Student: The target is bacterial ribosome-binding factor A, with this sequence: MSIKMKKDNKKPQGLGPTQRQLRVGEQLRHVIVATLQRGHFHDAYLMDNADQVTVSEVKVSPDMKHATAYTVKLGGGDTTEMLASLNANFDVFQRDIGHEIRMKFTPKIRFVEDDSFENATKIDAILHNLPKAGQE

The starting minibinder is: SEEIKKILEEIYDEASIIRESLTKLFFALRRKAATGIDKEETEKKIKIVEDILISLNKEKRKIERMINQ

Co-folded model of the target and the binder:
């Protein structure tokens, strides 16, 4: 590999998150779930529904300044209000993270839906609609 | 009393261990259901685990309030 060709002297894009990113992500996940379990929110949705919210994974950026929490609503259903309420109250989670975990920066937390199950179901439906062997 | 609070803390900690195990099972079942294999049966199991997790989370919140007011 040559420096003059491209910036290809880095490892391939297939390089996943570092062990530190994975460990911090898991620490953040535990604190976020604990905060949900305590239920000390002023937000009406979270006061009533935090026990239905869990987090499958927290991905931390390489610089540790941002974290994305992948959330699931237990029991299913529309997640629009859940995500809006979680993201409107990110400071509650960051406060608890700052108290529980020693870090140079408390990452800014954002919440997104974990749609891995829904995406796999969508792919399965596509596969079931493929033509069978032979014509007709 | 402090003895009751200590007992409640121990119960809370044990419930947290159970909750984590059930959470791992929940996501494993979701991954299995996504394959399409045994989907209907697996979705029934997911519902059962979901209900247990919701109930466990509610009880843990009650215990937390008792410990910390």
């Amino acid at each position: 590999m040559s420096i003059k060709m491209k910036k290809d002297n880095k490892k391939p894009q297939g390089l996943g998150p570092t062990q530190r990113q994975l460990r911090v992500g898991e620490q953040l996940r535990h604190v976020i779930v604990a905060t949900l379990q305590r239920g000390h929110f002023h937000d009406a949705y979270l006061m009533d529904n935090a026990d239905q919210v869990t987090v499958s994974e927290v991905k931390v950026s390489p610089d540790m300044k941002h974290a994305t929490a992948y959330t699931v609503k237990l029991g299913g259903g529309d997640t629009t209000e859940m995500l809006a309420s979680l993201n409107a109250n990110f400071d509650v989670f960051q406060r608890d993270i700052g108290h529980e975990i020693r870090m140079k920066f408390t990452p800014k937390i954002r919440f997104v839906e974990d749609d891995s199950f829904e995406n796999a179901t969508k792919i399965d439906a596509i596969l079931h609609n493929l033509p069978k062997a032979g014509q007709e | 009393s402090e003895e009751i609070k200590k007992i409640l803390e121990e119960i809370y900690d044990e419930a947290s261990i159970i909750r984590e195990s059930l959470t791992k099972l929940f996501f494993a079942l979701r991954r299995k259901a996504a394959t399409g294999i045994d989907k209907e049966e697996t979705e029934k199991k997911i519902k059962i685990v979901e209900d247990i997790l919701i109930s466990l989370n509610k009880e843990k919140r009650k215990i937390e309030r008792m410990i910390n007011q």

Tutor: All the structures and outcomes here are predictions from a model, untested by experiment.

Student: What does A33W do to the binder?

Tutor: A33, in the binder's first helix, rests against the target's F117. With tryptophan, the modelled interface is essentially unchanged, so alanine stays. The ring reaches the target's A120 and T121 as well as F117, but that extra surface apparently adds little.

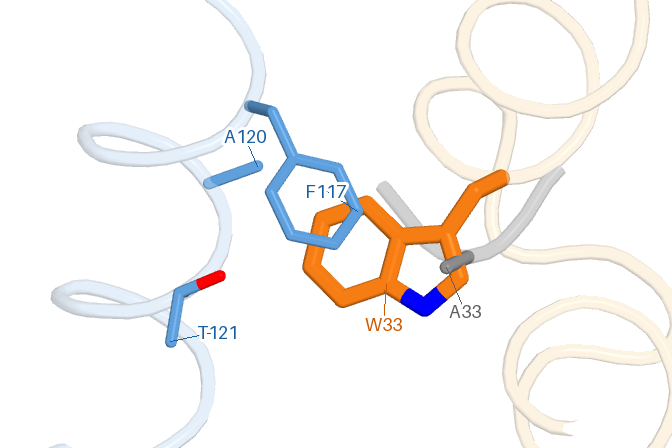
A33W beside target residues F117, A120 and T121, with the old side chain in gray, the new one in orange and the target's residues in blue. Each close-up shows one of several predicted models, with close polar atoms joined by dashes; some don't hold up in repeat predictions, and the text doesn't count them.

Student: And E64Q?

Tutor: E64, in the second helix, only grazes the target's R38. The substitution makes no appreciable difference and is not kept. Glutamine's contact with R38 is just as marginal.

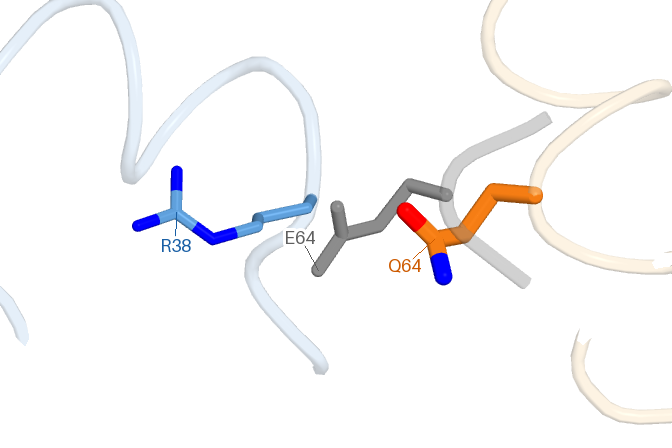
E64Q near the target's R38.

Student: What about E50F?

Tutor: E50, also in the second helix, lies against the target's L74 and hydrogen-bonds to the backbone of G75 in the same loop. The modelled interface deteriorates sharply. No reliable bound arrangement emerges, so there are no new contacts to interpret, though a rigid ring may be too bulky beside this loop.

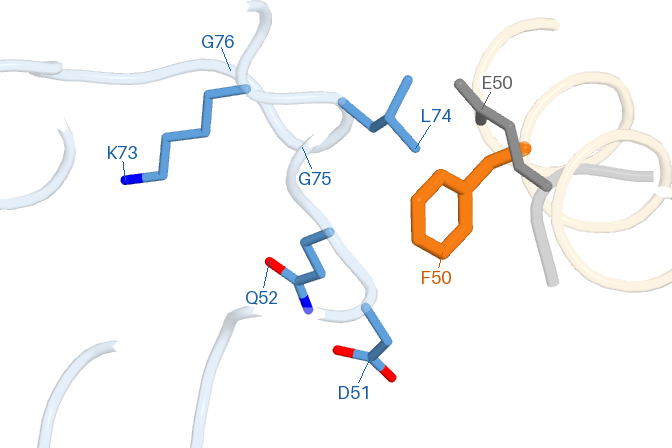
E50F with target residues including Q52, L74 and G75.

Student: And E50S at the same position?

Tutor: This again replaces the glutamate touching the target's L74 and G75. The modelled interface improves, and the variant becomes the working design. Serine hydrogen-bonds to the backbone of L74. Elsewhere, the binder's R30 and N57 gain hydrogen bonds to the target's D114 and Q37, respectively, while the binder's R61 loses one to the target's M47. A small side chain probably lets the helix settle against the loop.

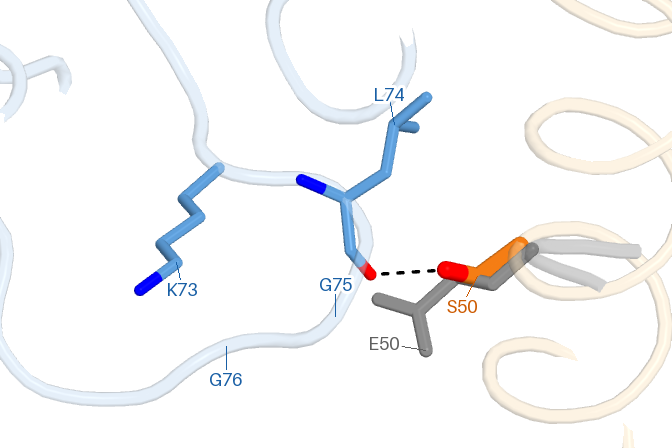
E50S beside the target's K73, L74, G75 and G76.

Student: What if S50E, N57R and R61K come together?

Tutor: S50 bonds to the target's L74 backbone. Further along that helix, N57 hydrogen-bonds with the target's Q37 and D51, and R61 forms a salt bridge with D51. The modelled interface deteriorates greatly, leaving no trustworthy placement of the binder. Undoing the serine may contribute, but the three effects cannot be separated.

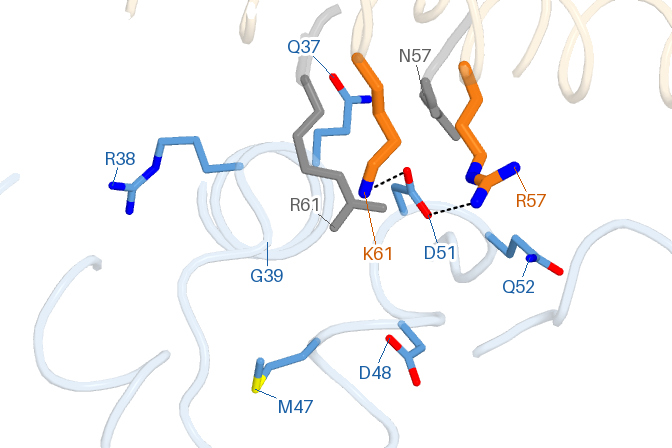
N57R and R61K among target residues including Q37, M47 and D51.

Student: How does E64Y fare?

Tutor: In the working design, E64 just brushes the target's R38 and H40. Tyrosine improves the modelled interface and is carried forward alongside S50. It packs against both residues, plausibly because a broad ring suits the flat groups of arginine and histidine. Hydrogen bonds to the target's Q37 also change, with the binder's K60 replacing R19 and N57 as its partner.

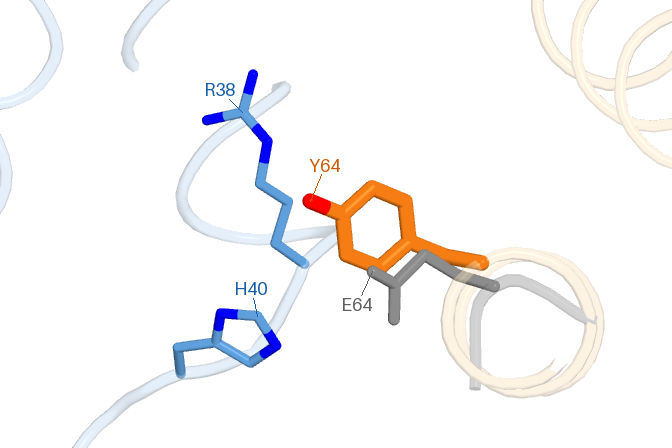
E64Y with the target's R38 and H40.

Student: What happens with K39E?

Tutor: K39 sits in the binder's second helix and has no lasting contact with the target. The modelled interface deteriorates. Glutamate has no lasting contact either, so the contacts do not explain this result.

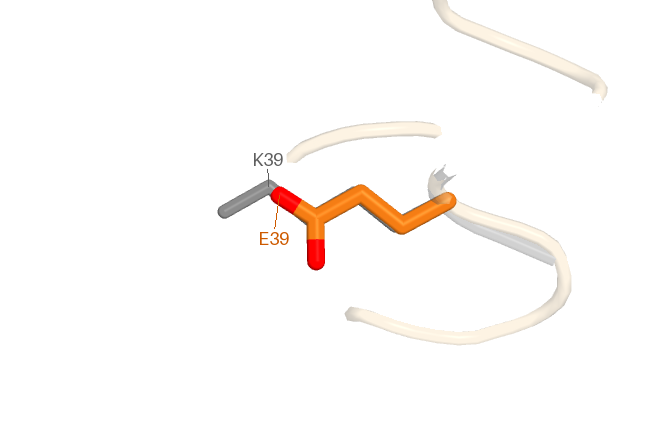
K39E, with the old binder overlaid on the new pose and no target residue close enough to draw.

Student: And F27H?

Tutor: F27, in the first helix, covers the target's strand residues T54, V55, S56 and V72. With histidine, the modelled interface deteriorates. Of those four, only S56 and V72 remain in contact, suggesting that a smaller, more polar ring covers the patch less well.

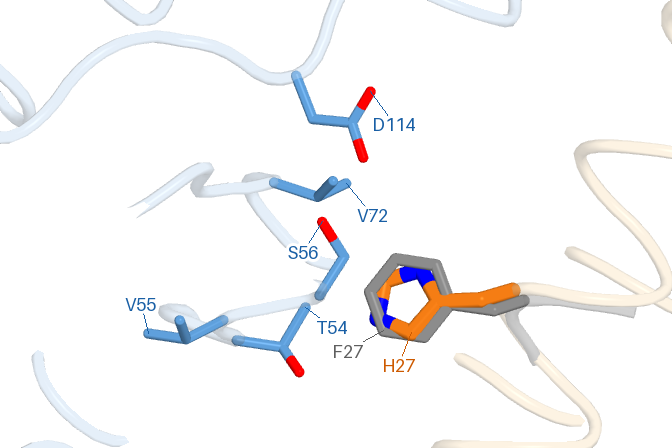
F27H with the target's T54, V55, S56, V72 and D114.

Student: What does F27T do?

Tutor: It removes the same ring from the same strand surface. Again the modelled interface deteriorates, and phenylalanine stays. Threonine reaches only the target's S56. Both variants point to a need for a large hydrophobic side chain here.

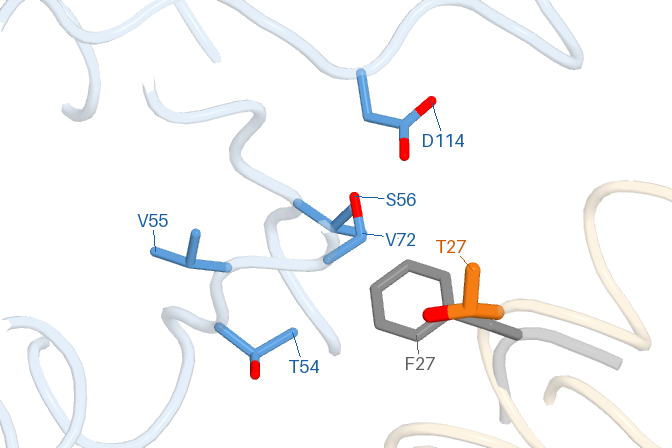
F27T with the target's T54, V55, S56, V72 and D114.

Student: How about combining Y12H, S50Y and R61M?

Tutor: Y12, in the first helix, skims the target's Q37. S50 now touches the target's L74 and bonds to its G75 backbone, while R61 pairs with its D51. The combination makes the modelled interface deteriorate. H12 has no stable contact, M61 rests on D51, and Y50 hydrogen-bonds to the target's Q52 while touching its L74, G75 and L127. The binder shifts, and its F26 and F27 lose some strand contacts. Bulk at position 50 could cause that shift, although this variant does not isolate it.

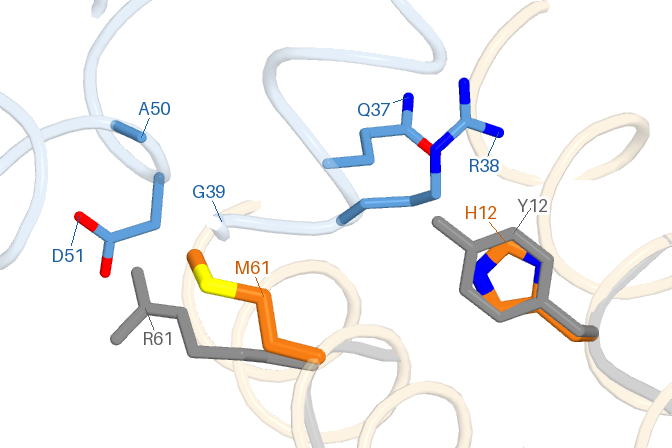
R61M and Y12H near target residues including Q37 and D51, with the old binder overlaid on the new pose.

Student: And Y64D?

Tutor: Y64 lies against the target's R38 and H40. The modelled interface deteriorates with aspartate. It makes a hydrogen bond to H40, which apparently cannot make up for the lost packing.

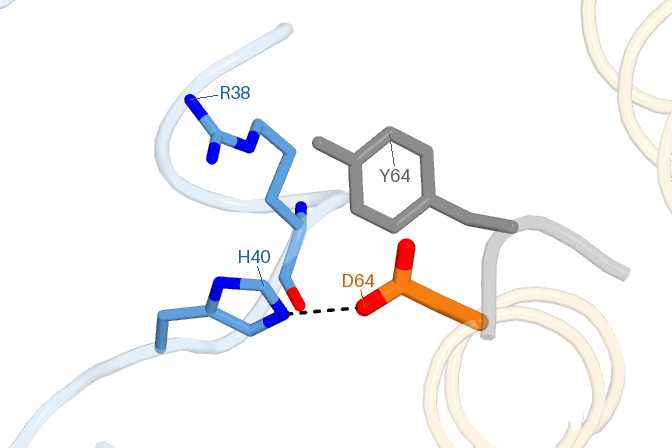
Y64D beside the target's R38 and H40.

Student: What comes of R61I?

Tutor: R61 forms the salt bridge with the target's D51. The modelled interface holds about level, and the working design keeps arginine. Isoleucine packs against the target's Q37, G39 and D51, while other binder contacts around Q37 rearrange. The salt bridge seems replaceable, perhaps because the new packing compensates.

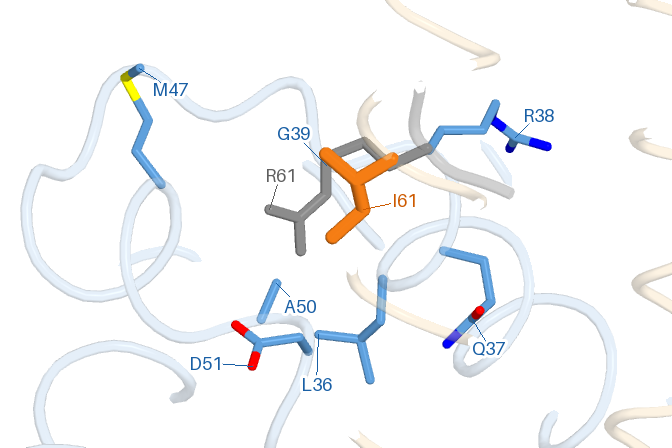
R61I among target residues including Q37, G39 and D51.

Student: And Y64Q?

Tutor: This takes the ring away from the target's R38 and H40. The modelled interface changes little, so tyrosine is retained. Glutamine only brushes the target's Q37 and R38, but the binder's R19 and R61 gain hydrogen bonds to Q37 as its K60 loses one, which may offset the missing ring. Since glutamine also roughly matches glutamate in the starting design, the case for needing an aromatic residue here is limited.

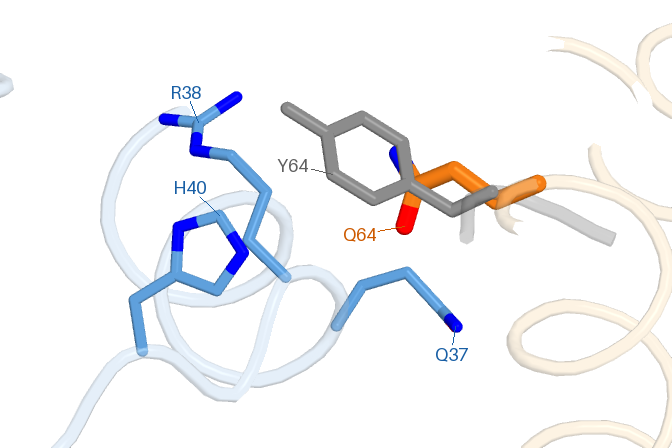
Y64Q with the target's Q37, R38 and H40.

Student: What about R30F?

Tutor: R30, in the first helix, lies against the target's V72 and F117, and engages its D114 through a salt bridge and a backbone hydrogen bond. The modelled interface deteriorates severely. Phenylalanine keeps only the F117 contact. Arginine probably suits this spot because it offers both a long stem for packing and a charged tip.

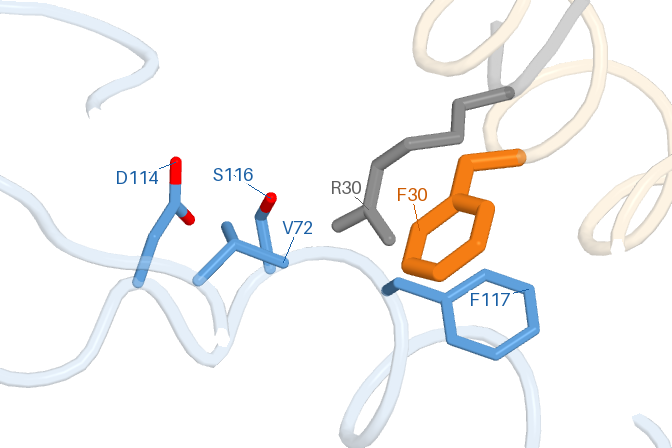
R30F with the target's V72, D114, S116 and F117.

Student: How does K58N turn out?

Tutor: K58, in the second helix, leans on the target's D51. Here the modelled interface deteriorates. Asparagine hardly reaches D51, so lysine's length and positive charge are both likely to be useful beside this acidic residue.

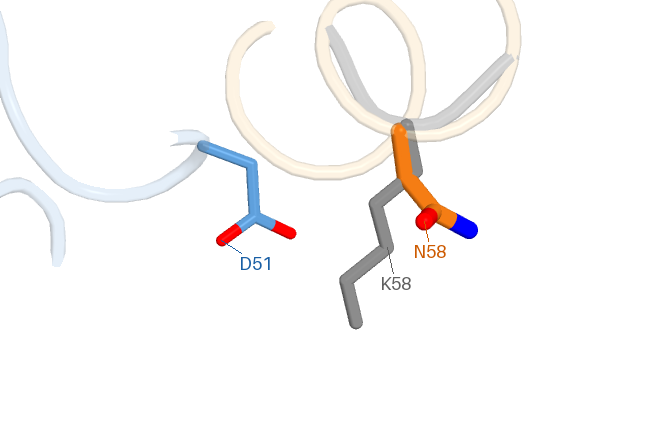
K58N beside the target's D51.

Student: And E20W?

Tutor: E20, in the first helix, makes a salt bridge with the target's R29. With tryptophan in its place, the modelled interface deteriorates. The ring does lie against R29, but that seems a poor exchange for the charge pair.

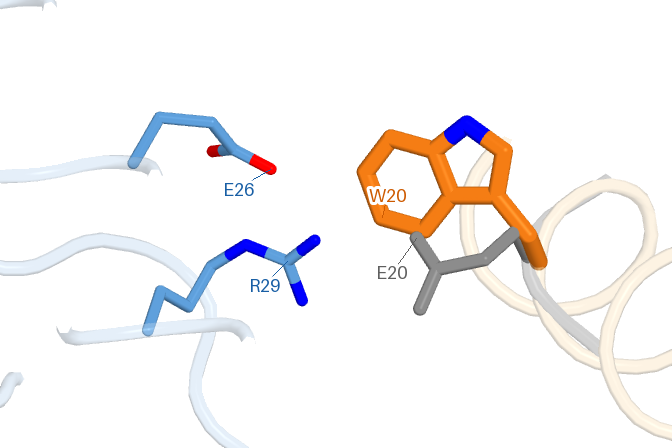
E20W with the target's E26 and R29.

Student: What does S50I do?

Tutor: S50 touches the target's L74 and hydrogen-bonds to its G75 backbone. There is a large deterioration in the modelled interface. Isoleucine still touches L74, but its side chain cannot hydrogen-bond, and the binder's F27, R30 and K60 lose packing elsewhere. Its branched bulk may push the binder out of position, consistent with serine faring better than every larger residue tried here.

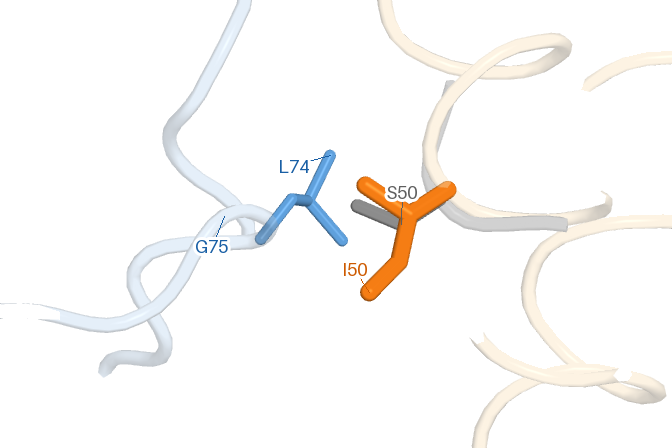
S50I beside the target's L74 and G75.

Student: What happens with R19N, F26Y and K60M together?

Tutor: In the first helix, R19 grazes the target's V33, Q37 and T54, and F26 sits on the target's V72 and L74. In the second, K60 touches and hydrogen-bonds to Q37. The modelled interface improves greatly, and all three substitutions enter the working design.

N19 hydrogen-bonds to Q37, and M60 packs against it. Y26 preserves the ring's contacts and adds a hydrogen bond to the L74 backbone. The binder's F27 and R31 also gain contact with the target's F117, and the binder's K58 forms a salt bridge with the target's D51, although F27 and R30 give up some strand packing. Adding hydrogen bonds while preserving the ring's fit may explain the gain, but no single substitution can take the credit.

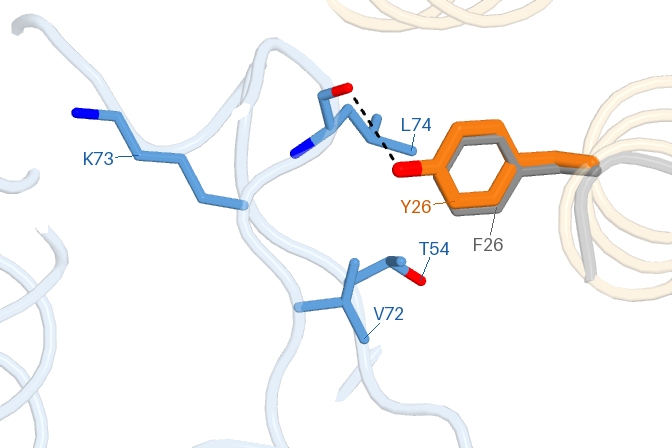
F26Y with the target's T54, V72, K73 and L74.

Student: And I54Y?

Tutor: I54, in the second helix, nestles against the target's Q52 and L74. The modelled interface deteriorates steeply, so isoleucine stays. Tyrosine touches the target's D51 and Q52 but leaves L74. The binder's Y26 also loses its hydrogen bond to L74, and its S50 stops packing there. The larger ring appears to upset the fit around that leucine.

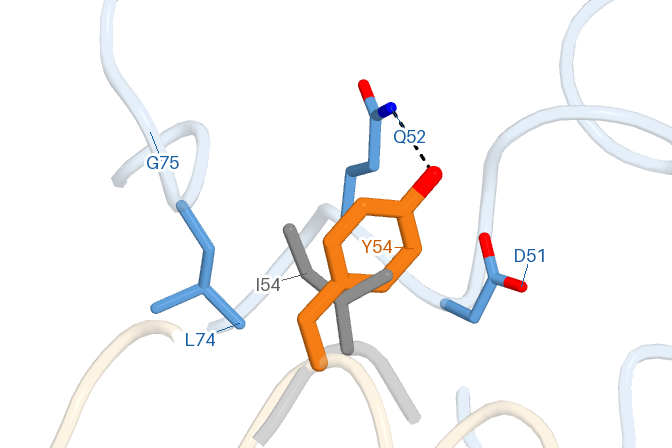
I54Y with the target's D51, Q52, L74 and G75.

Student: Which design is best overall?

Tutor: The one carrying R19N, F26Y, E50S, K60M and E64Y. Its modelled interface is greatly improved over the start and is predicted with confidence. Its sequence is: SEEIKKILEEIYDEASIINESLTKLYFALRRKAATGIDKEETEKKIKIVSDILISLNKEMRKIYRMINQ

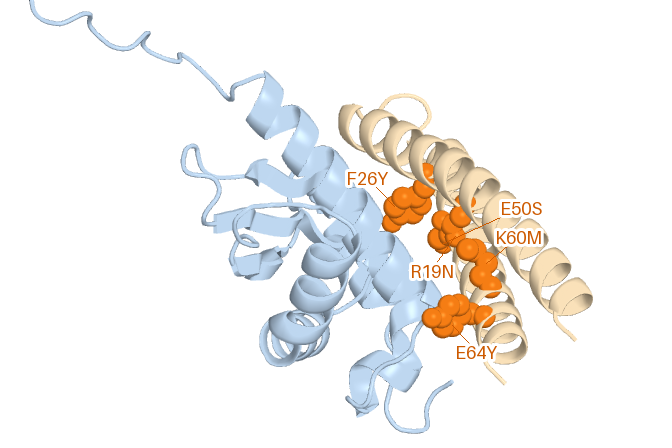
The whole final complex, with the target in pale blue, the binder in pale orange and the side chains that differ from the start as orange spheres.

Student: So what does this target want from a binder?

Tutor: The predictions favor a close fit around the target's L74, supplied by the binder's Y26, L53 and I54, with a small polar serine at 50. They favor phenylalanine at binder position 27, over the target's S56 and V72, and arginine at 30 beside the target's F117, though its salt bridge is absent from the final model.

Complementary charges are also favored, with the binder's E20 facing the target's R29 and the binder's K58 facing the target's D51, whose backbone bonds to the binder's N57. Asparagine at 19 and methionine at 60 meet the target's Q37, but are supported only as a set with Y26. There is more latitude at binder position 61, which accepts arginine or isoleucine, and at 64, which accepts tyrosine or glutamine.

The predictions argue against bulky or branched residues at 50, tyrosine at 54, smaller polar residues at 27, aspartate at 64, and giving up the charged side chains at 20, 30 and 58. They also disfavor glutamate at 39, even though that position makes no lasting contact with the target.